The binder, an antibody Fv, covers a face of a glutaredoxin from the Cyanobacteriota/Melainabacteria group that is formed by two helices, a short stretch of strand and nearby loops. Lysines and glutamates lie side by side on this surface, interspersed with tyrosine, methionine and valine.

Target sequence: MIELFMLDYCGYCQKVMEYLNIHKIPYKKIDISDKANEEALIRIGGKRQVPFIVDKEHGIEMYESKVIIEYLKTLK

Starting design: VH: DVQLQQSGAELVRPGASVKLSCKASGYDITDVLIHWVKQTPVHGLEWIGAIHPGYDFNAYSQKFKGKATKTADKSSSTAYMELRSLTSEDSAVYYCTIEDESTEEANYWGQGTLVTVSS VL: DIVMTQSPKSMSMSVGERVTLSCKASENILNFLSWYQQKPEQSPKLLIYGASNRATGVPDRFTGSGSATDFTLTLSSVQAEDLADYYCGQSYSLSLTFGAGTKLELK

Folding the sequences together gives this model.
């Protein structure tokens, strides 16, 4: 299960979510407008930046919408 | 603002290799996406590939696989691109460009390196 | 790859005229479109990002508009220093692609 740290108004997050939805890749949204989620993002990834994904099954944590999408392509 | 300093012009023979450099002085390249772009009058601006040093991520345009090899040295904030088996079609200006972290747009461009391949 | 088509190829203008440049993408790129200015023997300079946002230091006579597949760069009043090649480029995908450019010349 992909965990996606995001904000609704973030265009880069929308790009990643569009890819996940079109290709039917299951994911959980973690909205960082919630302070606890923001703190978790910073703890796991090291900075307050979205989009950020965690894929525990494959041991992947990454920022950057374009790099994330290239990673997601490898899961299909 | 990020300043990218590319290595100097190269005059090389067919069949040789050249290694170009792109230094981001005073800027940590670990968490940024670095692109290389070729420019010729005939083909315009062509994407060669991108590297993200922090993720050990390295992607190439299909056209440039086998031609180009990109590396980065995080400690010196320098990206490199080697072009091998040079032909006259490799004569071009080569740019490095770094995306602005906030916009994910290629905002910082090096001055370009002219590579001339002559028989 | 996402194909970027620019028009016109070149344009001759007088100082003070309004100029409109067109850029079309072969598929929906949302607003991930940038405009670049390139003067002779110089690197590309970012003018517009996100279809409509001016980069730092870019005069307000430069206006970007459009979304999805159809994009426009407008100069409200061309100045002599605006003589250059203008490129659009998409940053929707990792593999950046650019239009063939529009050369802006003075009459």
């Amino acid at each position: 299960m992909i965990e996606l740290f995001m904000l609704d108004y973030c265009g880069y997050c929308q790009k990643v979510m569009e890819y996940l939805n079109i290709h039917k890749i299951p994911y959980k949204k973690i909205d960082i407008s919630d302070k606890a989620n923001e703190e978790a993002l910073i703890r796991i990834g090291g900075k307050r930046q979205v989009p950020f994904i965690v894929d525990k099954e494959h041991g992947i944590e990454m920022y950057e919408s374009k790099v994330i999408i290239e990673y997601l392509k490898t899961l299909k | 603002d990020v300043q990218l300093q590319q290595s100097g012009a190269e005059l090389v023979r067919p069949g040789a290799s050249v290694k170009l450099s792109c230094k981001a002085s005073g800027y940590d390249i670990t968490d940024v996406l670095i692109h290389w772009v070729k420019q010729t009058p005939v083909h315009g601006l062509e994407w060669i590939g991108a590297i993200h040093p922090g993720y050990d991520f390295n992607a190439y345009s299909q056209k440039f696989k086998g031609k180009a090899t990109k590396t980065a040295d995080k400690s010196s904030s320098t990206a490199y691109m080697e072009l091998r088996s040079l032909t006259s079609e490799d004569s071009a200006v080569y740019y490095c460009t770094i995306e602005d972290e906030s916009t994910e747009e290629a905002n910082y461009w090096g001055q370009g390196t002219l590579v001339t391949v002559s028989s | 790859d996402i194909v970027m088509t620019q028009s016109p190829k070149s344009m001759s203008m007088s100082v003070g005229e309004r100029v409109t440049l067109s850029c079309k993408a072969s598929e929906n790129i949302l607003n991930f479109l940038s405009w670049y200015q390139q003067k002779p023997e110089q690197s590309p300079k970012l003018l517009i990002y996100g279809a409509s946002n001016r980069a730092t230091g870019v005069p307000d006579r430069f206006t970007g508009s459009g979304s999805a597949t159809d994009f426009t760069l407008t100069l409200s009043s061309v100045q002599a220093e605006d003589l250059a090649d203008y490129y659009c480029g998409q940053s929707y995908s990792l593999s950046l692609t650019f239009g063939a450019g529009t050369k802006l010349e003075l009459k």

The structures and binding effects described here are all computational predictions, with no experimental measurements behind them. Numbering runs sequentially along each chain rather than by an antibody scheme. Binder residues are marked VH or VL, and unmarked residues belong to the target.

In the starting design, CDR-H2 supplies aromatic contacts: VH Tyr55 rests on Met62 and hydrogen-bonds to the Tyr63 backbone, while VH Phe57 lies against Val67 and Glu70. CDR-H3 is acidic, with VH Glu99 forming a salt bridge to Lys66 and VH Glu104 hydrogen-bonding to Ser65, both close to the similarly charged Glu64. VL Phe32 covers Gly11, Tyr12 and Lys15, VL Tyr92 engages Lys15 and Glu18, and VL Leu94 leans on Lys66 and Glu70. Each variant is built on and compared with the baseline, meaning the best design up to that point.

VH D31Y, in CDR-H1, is predicted to be harmless but brings no gain. The aspartate only grazes Lys47 and Glu64, and the tyrosine does the same. The larger ring apparently finds no useful surface here, and the starting design remains the baseline.

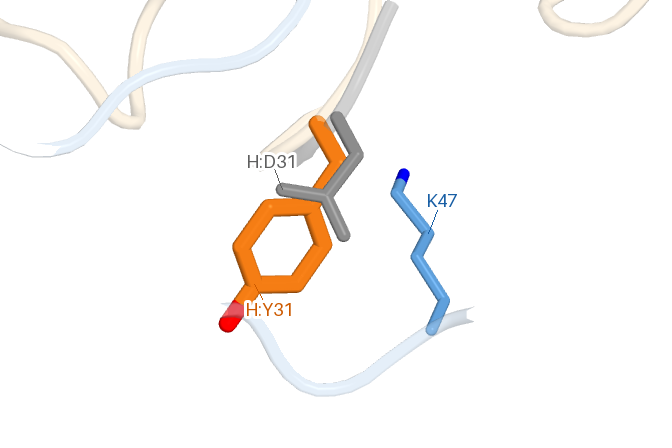
VH D31Y near target Lys47, with the old side chain gray, the new one orange and target residues blue, as in all close-ups. Only one of the repeated predictions is pictured each time, with dashes for its possible hydrogen bonds; the text goes by what most predictions agree on, which may be fewer bonds.

VH Y55R, in CDR-H2, is predicted to weaken binding. The tyrosine has a defined place against Met62 and the Tyr63 backbone, whereas the arginine cannot be placed with confidence. A flexible, charged side chain may be a poor partner for this partly nonpolar patch, and the change is dropped.

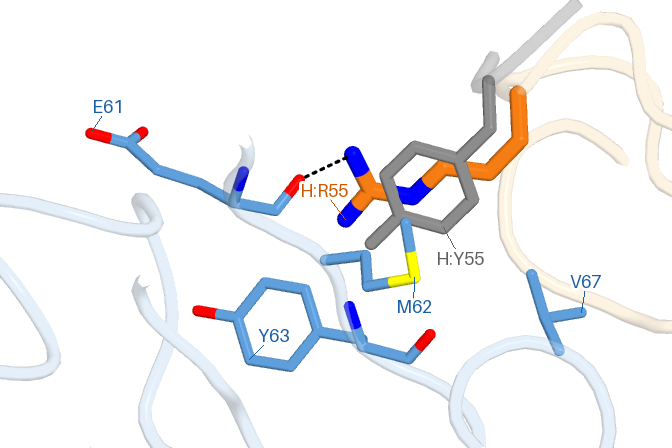
VH Y55R with target Glu61, Met62, Tyr63 and Val67.

With VH Y55S, computed binding stays about level. Serine keeps none of the tyrosine's contacts, but the interface adjusts: VH Asp31 meets Lys47, VH Leu33 meets Lys66 and VH His52 meets Val67, while CDR-H3 gives up contacts with Tyr12. These shifts may offset the missing ring, which suggests that arginine's penalty involves more than the loss of tyrosine. The baseline is unchanged.

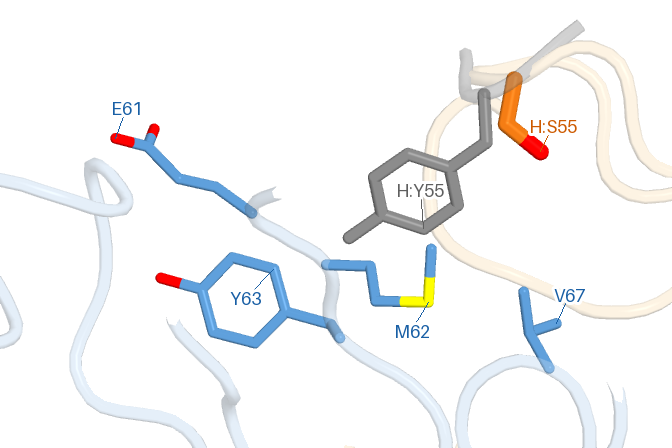
VH Y55S with target Glu61, Met62, Tyr63 and Val67.

VL Y92F, in CDR-L3, is expected neither to help nor to hurt. Removing the hydroxyl removes the hydrogen bond to Glu18, while the ring contact and backbone hydrogen bond with Lys15 persist. The bond to Glu18 therefore seems worth little, perhaps because water serves the glutamate equally well. Tyrosine is retained.

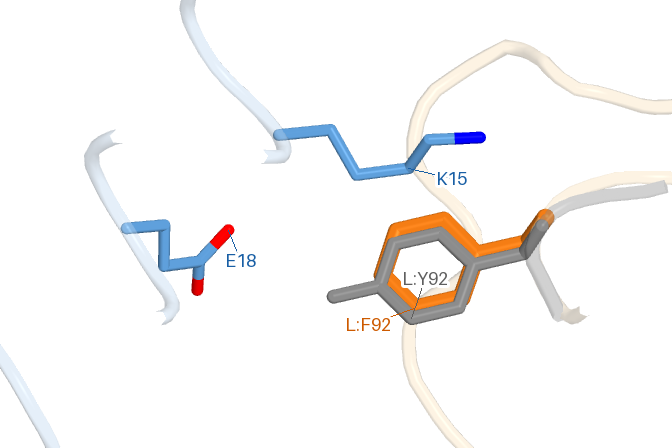
VL Y92F beside target Lys15 and Glu18.

VH D31G leaves computed binding essentially where it is. Glycine, like aspartate, stays at the fringe of Lys47 and Glu64, and a new contact between VH Glu104 and Glu64 brings no evident benefit. Since both a large ring and no side chain are tolerated, this position appears to contribute little, and it keeps its aspartate.

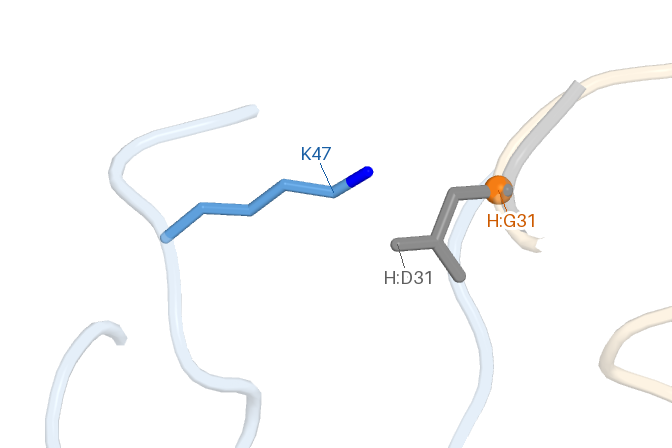
VH D31G near target Lys47.

VH G54K, in CDR-H2, is predicted to strengthen binding and becomes the baseline. Neither glycine nor lysine makes a lasting contact with the target, and the only new feature is that VH Glu101 approaches the like-charged Glu64. The contacts do not explain the gain. Longer-range electrostatics or a change in the loop's preferred shape are possible causes.

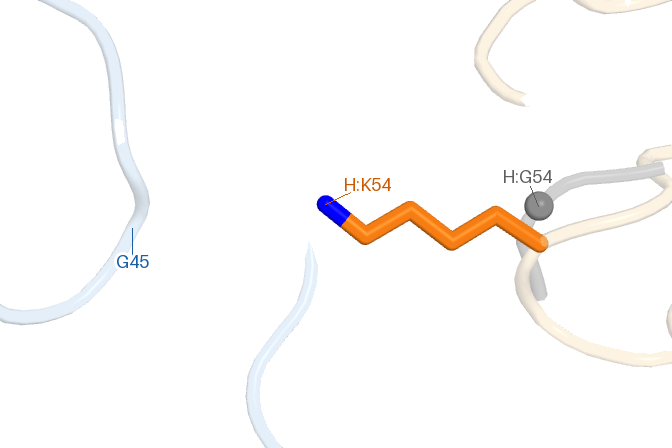
VH G54K with target Gly45.

On this baseline, VH S102L in CDR-H3 is predicted to be neutral. Leucine brushes Tyr12 as lightly as serine does, so its extra nonpolar surface seems to go unused. Elsewhere, VH Leu33 reaches Val67 and VH Glu101 moves away from Glu64, with no net benefit. The change is not kept.

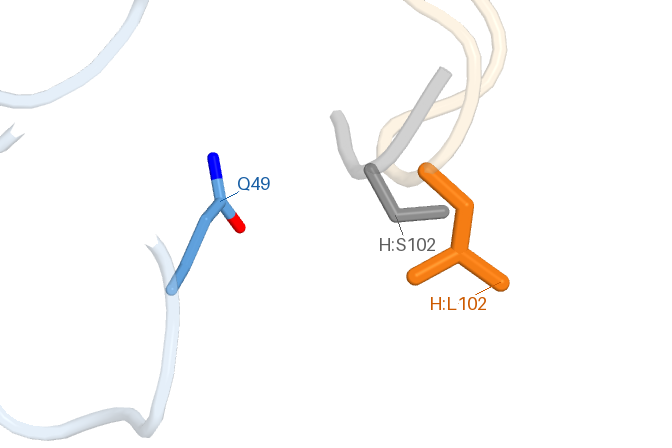
VH S102L near target Gln49.

For VH S102Y, computed binding is about the same as the baseline's. An aromatic ring could in principle stack with Tyr12, but the contact remains as marginal as it is with serine. Added bulk appears to earn nothing here, and the baseline stands.

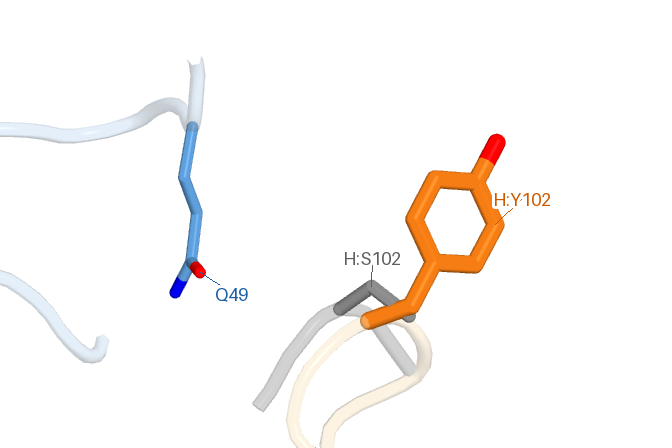
VH S102Y near target Gln49.

With VH S102G, computed binding goes up sharply, and the change is carried forward alongside VH G54K. In place of serine's glancing contact with Tyr12, glycine makes a backbone hydrogen bond to Gln49. Glycine can adopt backbone angles that are difficult for serine, leucine and tyrosine, so it plausibly lets CDR-H3 settle into a better fit. The effects reach CDR-H2, where VH His52 and VH Tyr55 both gain contact with Val67. The acidic residues also rearrange: VH Asp100 replaces VH Glu99 near Glu64, and VH Glu101 loses a salt bridge to Lys47. The gain may reflect this broader reseating as much as the new hydrogen bond.

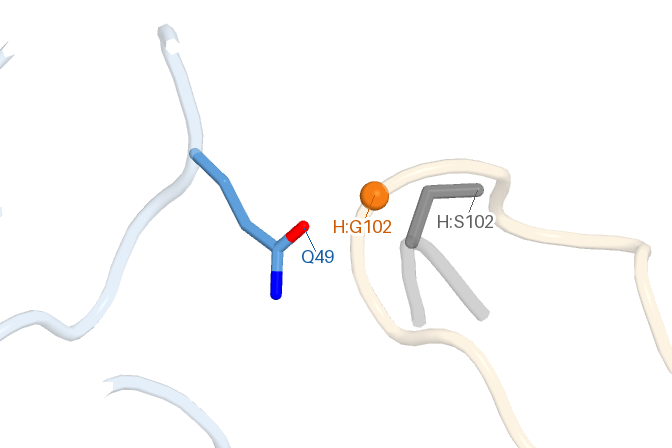
VH S102G near target Gln49.

VH P53L, in CDR-H2, is expected to hurt and is set aside. Neither proline nor leucine holds a contact with the target, but the nearby VH His52 and VH Phe57 both lose touch with Val67. VH Leu33 picks up that valine and VH Glu101 regains Lys47, evidently without making up the difference, while VH Asp31 replaces VH Asp100 near Glu64. Proline probably acts indirectly, holding the loop in a shape that presents its rings to the target.

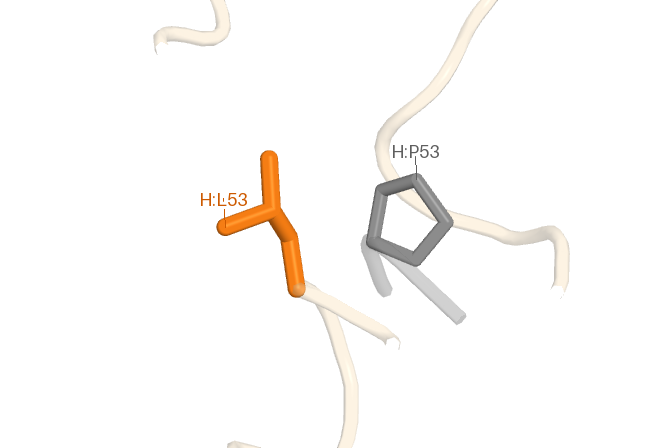
VH P53L, with no target residue close enough to be drawn.

VH Y55R, now made on the baseline carrying VH G54K/S102G, is predicted to weaken binding greatly. Arginine lies against Met62 and Val67 as tyrosine does, but its hydrogen bond goes to the backbone of Glu61 instead of Tyr63. Because serine gives up the Tyr63 bond without penalty in the starting design, the likelier problem is the cost of holding a charged group beside nonpolar side chains. Tyrosine stays.

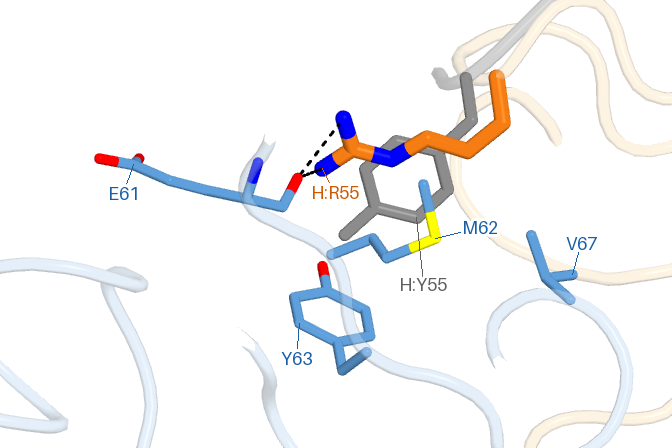
VH Y55R among target Glu61, Met62, Tyr63 and Val67.

Computed binding goes down with VH F57L, also in CDR-H2. Phenylalanine spans Val67 and Glu70, whereas the smaller leucine reaches only Glu70. CDR-H3 shifts too: VH Glu101 exchanges its packing against Tyr12 and Glu64 for a salt bridge to Lys47, and the VH Thr103 backbone bonds to Tyr12. Poorer coverage of Val67 is a plausible cause, though it cannot be separated from these other movements. The change is not adopted.

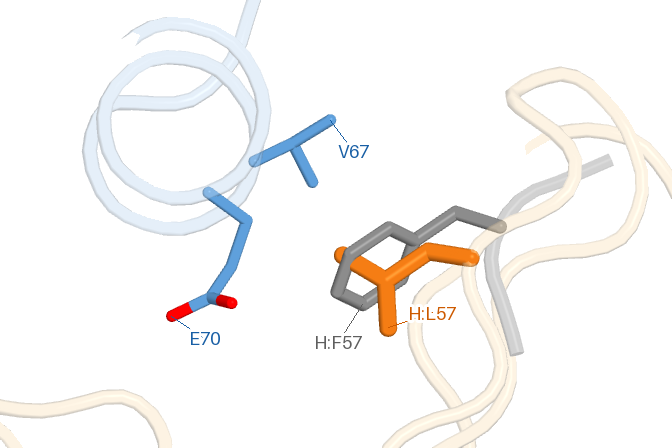
VH F57L beside target Val67 and Glu70.

VH T103N, in CDR-H3, is expected to help, and it joins the baseline. Neither the threonine it replaces nor the asparagine engages the target consistently, but their neighbors gain hydrogen bonds, from the VH Glu101 backbone to Glu64 and from VH Glu104 to Tyr12. Asparagine suits tight turns better than the beta-branched threonine does, so it may help the loop aim those groups.

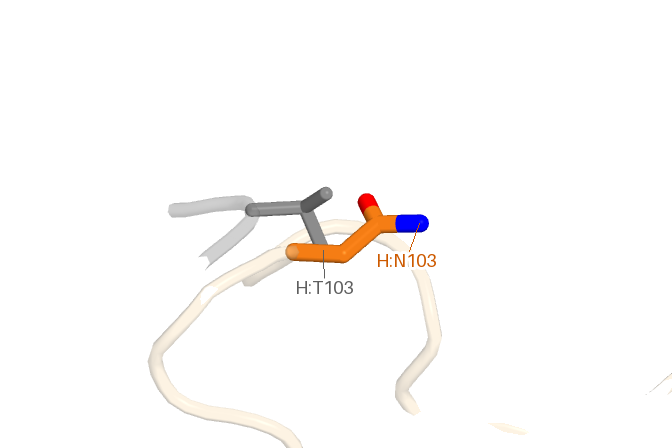
VH T103N, with no target residue near enough to appear.

Repeated on the VH G54K/S102G/T103N baseline, VH F57L is predicted to be harmless. This time leucine keeps both of phenylalanine's partners, Val67 and Glu70. The contrast with the earlier result suggests that reaching Val67 matters more than aromaticity, and that whether a smaller residue can reach it depends on the rest of the interface. With no gain, phenylalanine is kept.

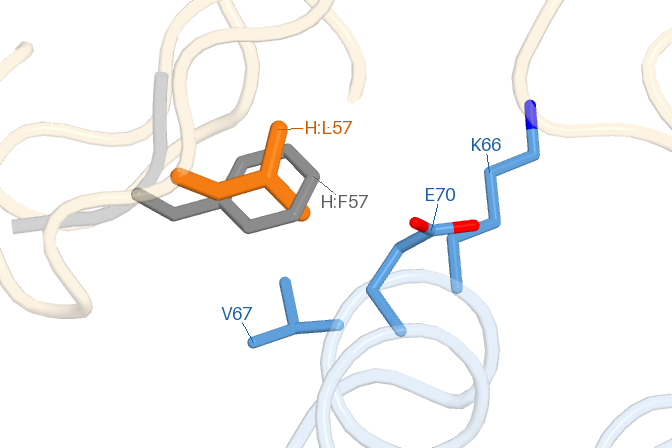
VH F57L with target Lys66, Val67 and Glu70.

VL L30F, in CDR-L1, makes little difference to computed binding. Leucine skims Gly11, Gln14 and Lys15, and phenylalanine makes no persistent contact at all. Those peripheral touches appear dispensable, and the baseline remains as it is.

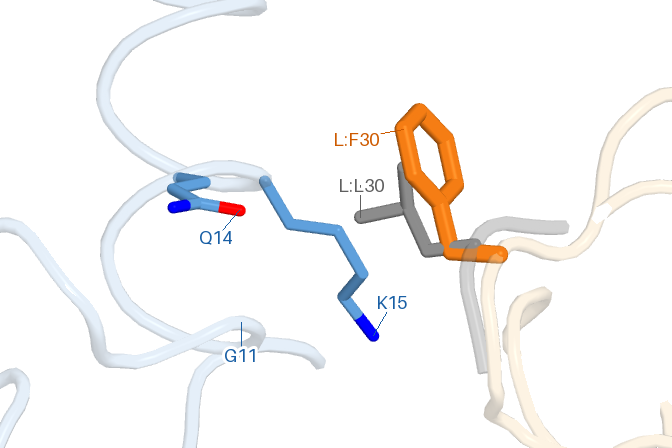
VL L30F near target Gly11, Gln14 and Lys15.

VL F32I, in the same loop, is predicted to be neither helpful nor harmful. Isoleucine holds on to Tyr12 but loses the ring's contacts with Gly11 and Lys15. VL Leu30 moves against Gly11, which may compensate. Around Lys66, VH Glu99 loses its packing and VL Ser91 switches from a backbone to a side-chain hydrogen bond. The change is not carried forward.

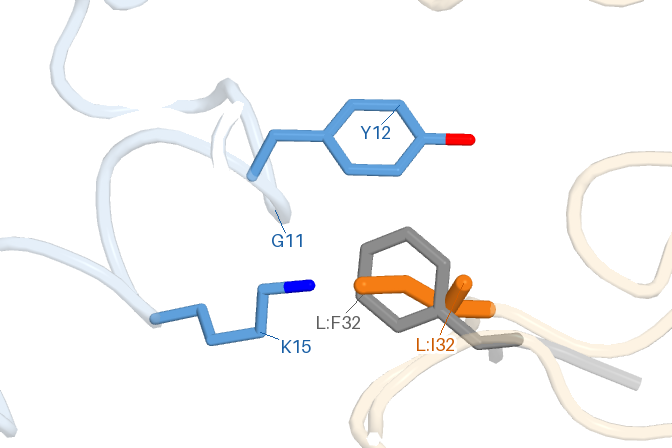
VL F32I with target Gly11, Tyr12 and Lys15.

With VL Y92S, computed binding holds roughly steady. Tyrosine's ring contact and backbone bond with Lys15, along with its bond to Glu18, give way to a hydrogen bond from serine to Lys15. Taken with the phenylalanine variant, this suggests that the position can engage Lys15 in different ways and does not need Glu18. The baseline keeps its tyrosine.

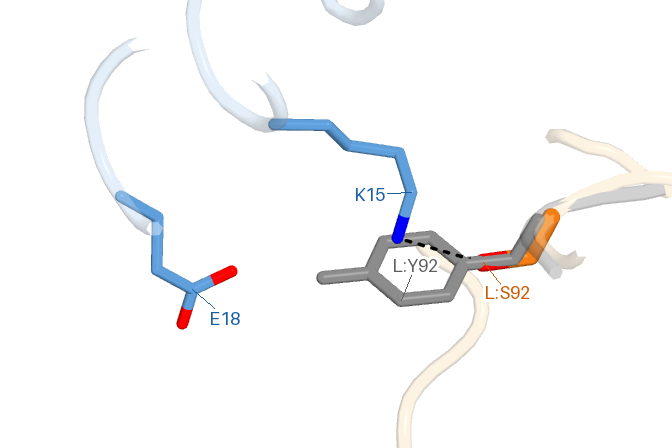
VL Y92S beside target Lys15 and Glu18.

The best design overall carries VH G54K/S102G/T103N with an unchanged VL. It is predicted to bind far better than the starting design, and its interface is modelled with confidence.

Final design: VH: DVQLQQSGAELVRPGASVKLSCKASGYDITDVLIHWVKQTPVHGLEWIGAIHPKYDFNAYSQKFKGKATKTADKSSSTAYMELRSLTSEDSAVYYCTIEDEGNEEANYWGQGTLVTVSS VL: DIVMTQSPKSMSMSVGERVTLSCKASENILNFLSWYQQKPEQSPKLLIYGASNRATGVPDRFTGSGSATDFTLTLSSVQAEDLADYYCGQSYSLSLTFGAGTKLELK

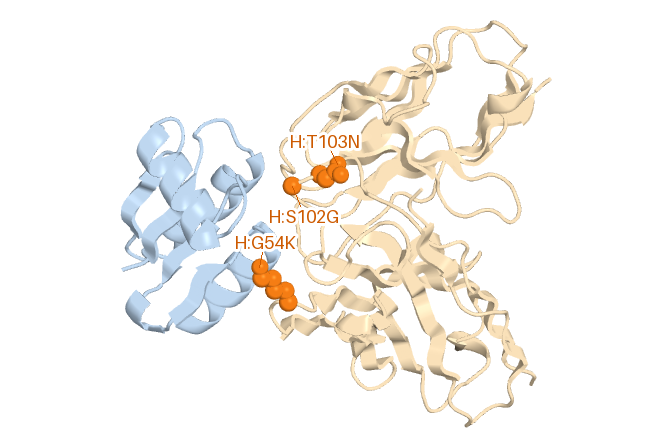
The whole final complex, with the target pale blue, the binder pale orange and the side chains that differ from the start as orange spheres.

Against this target, the predictions favor uncharged coverage of Met62 and Val67, together with a CDR-H3 shaped to reach the polar groups nearby. VH His52, VH Tyr55 and VH Phe57 gather around Val67, apparently supported by VH Pro53. VH Glu99 pairs with Lys66, which is also held by VH Leu33, VL Leu94 and the CDR-L3 backbone. VH Glu101 takes over the hydrogen bonds to Ser65, and VH Glu104 bonds to Tyr12, although no variant tests these glutamates directly.

The predicted gains come from lysine at VH 54, glycine at VH 102 and asparagine at VH 103, none of which works through a steady side-chain contact, so loop shape seems to deserve more attention than added bulk. VL 32 accepts either an aromatic or a branched nonpolar side chain against Tyr12, and VL 92 accepts a ring or a small polar group against Lys15. Larger residues at VH 31, VH 102 and VL 30 bring no computed benefit. The predictions argue against arginine at VH 55, leucine in place of VH Pro53, and changes that draw VH 57 away from Val67.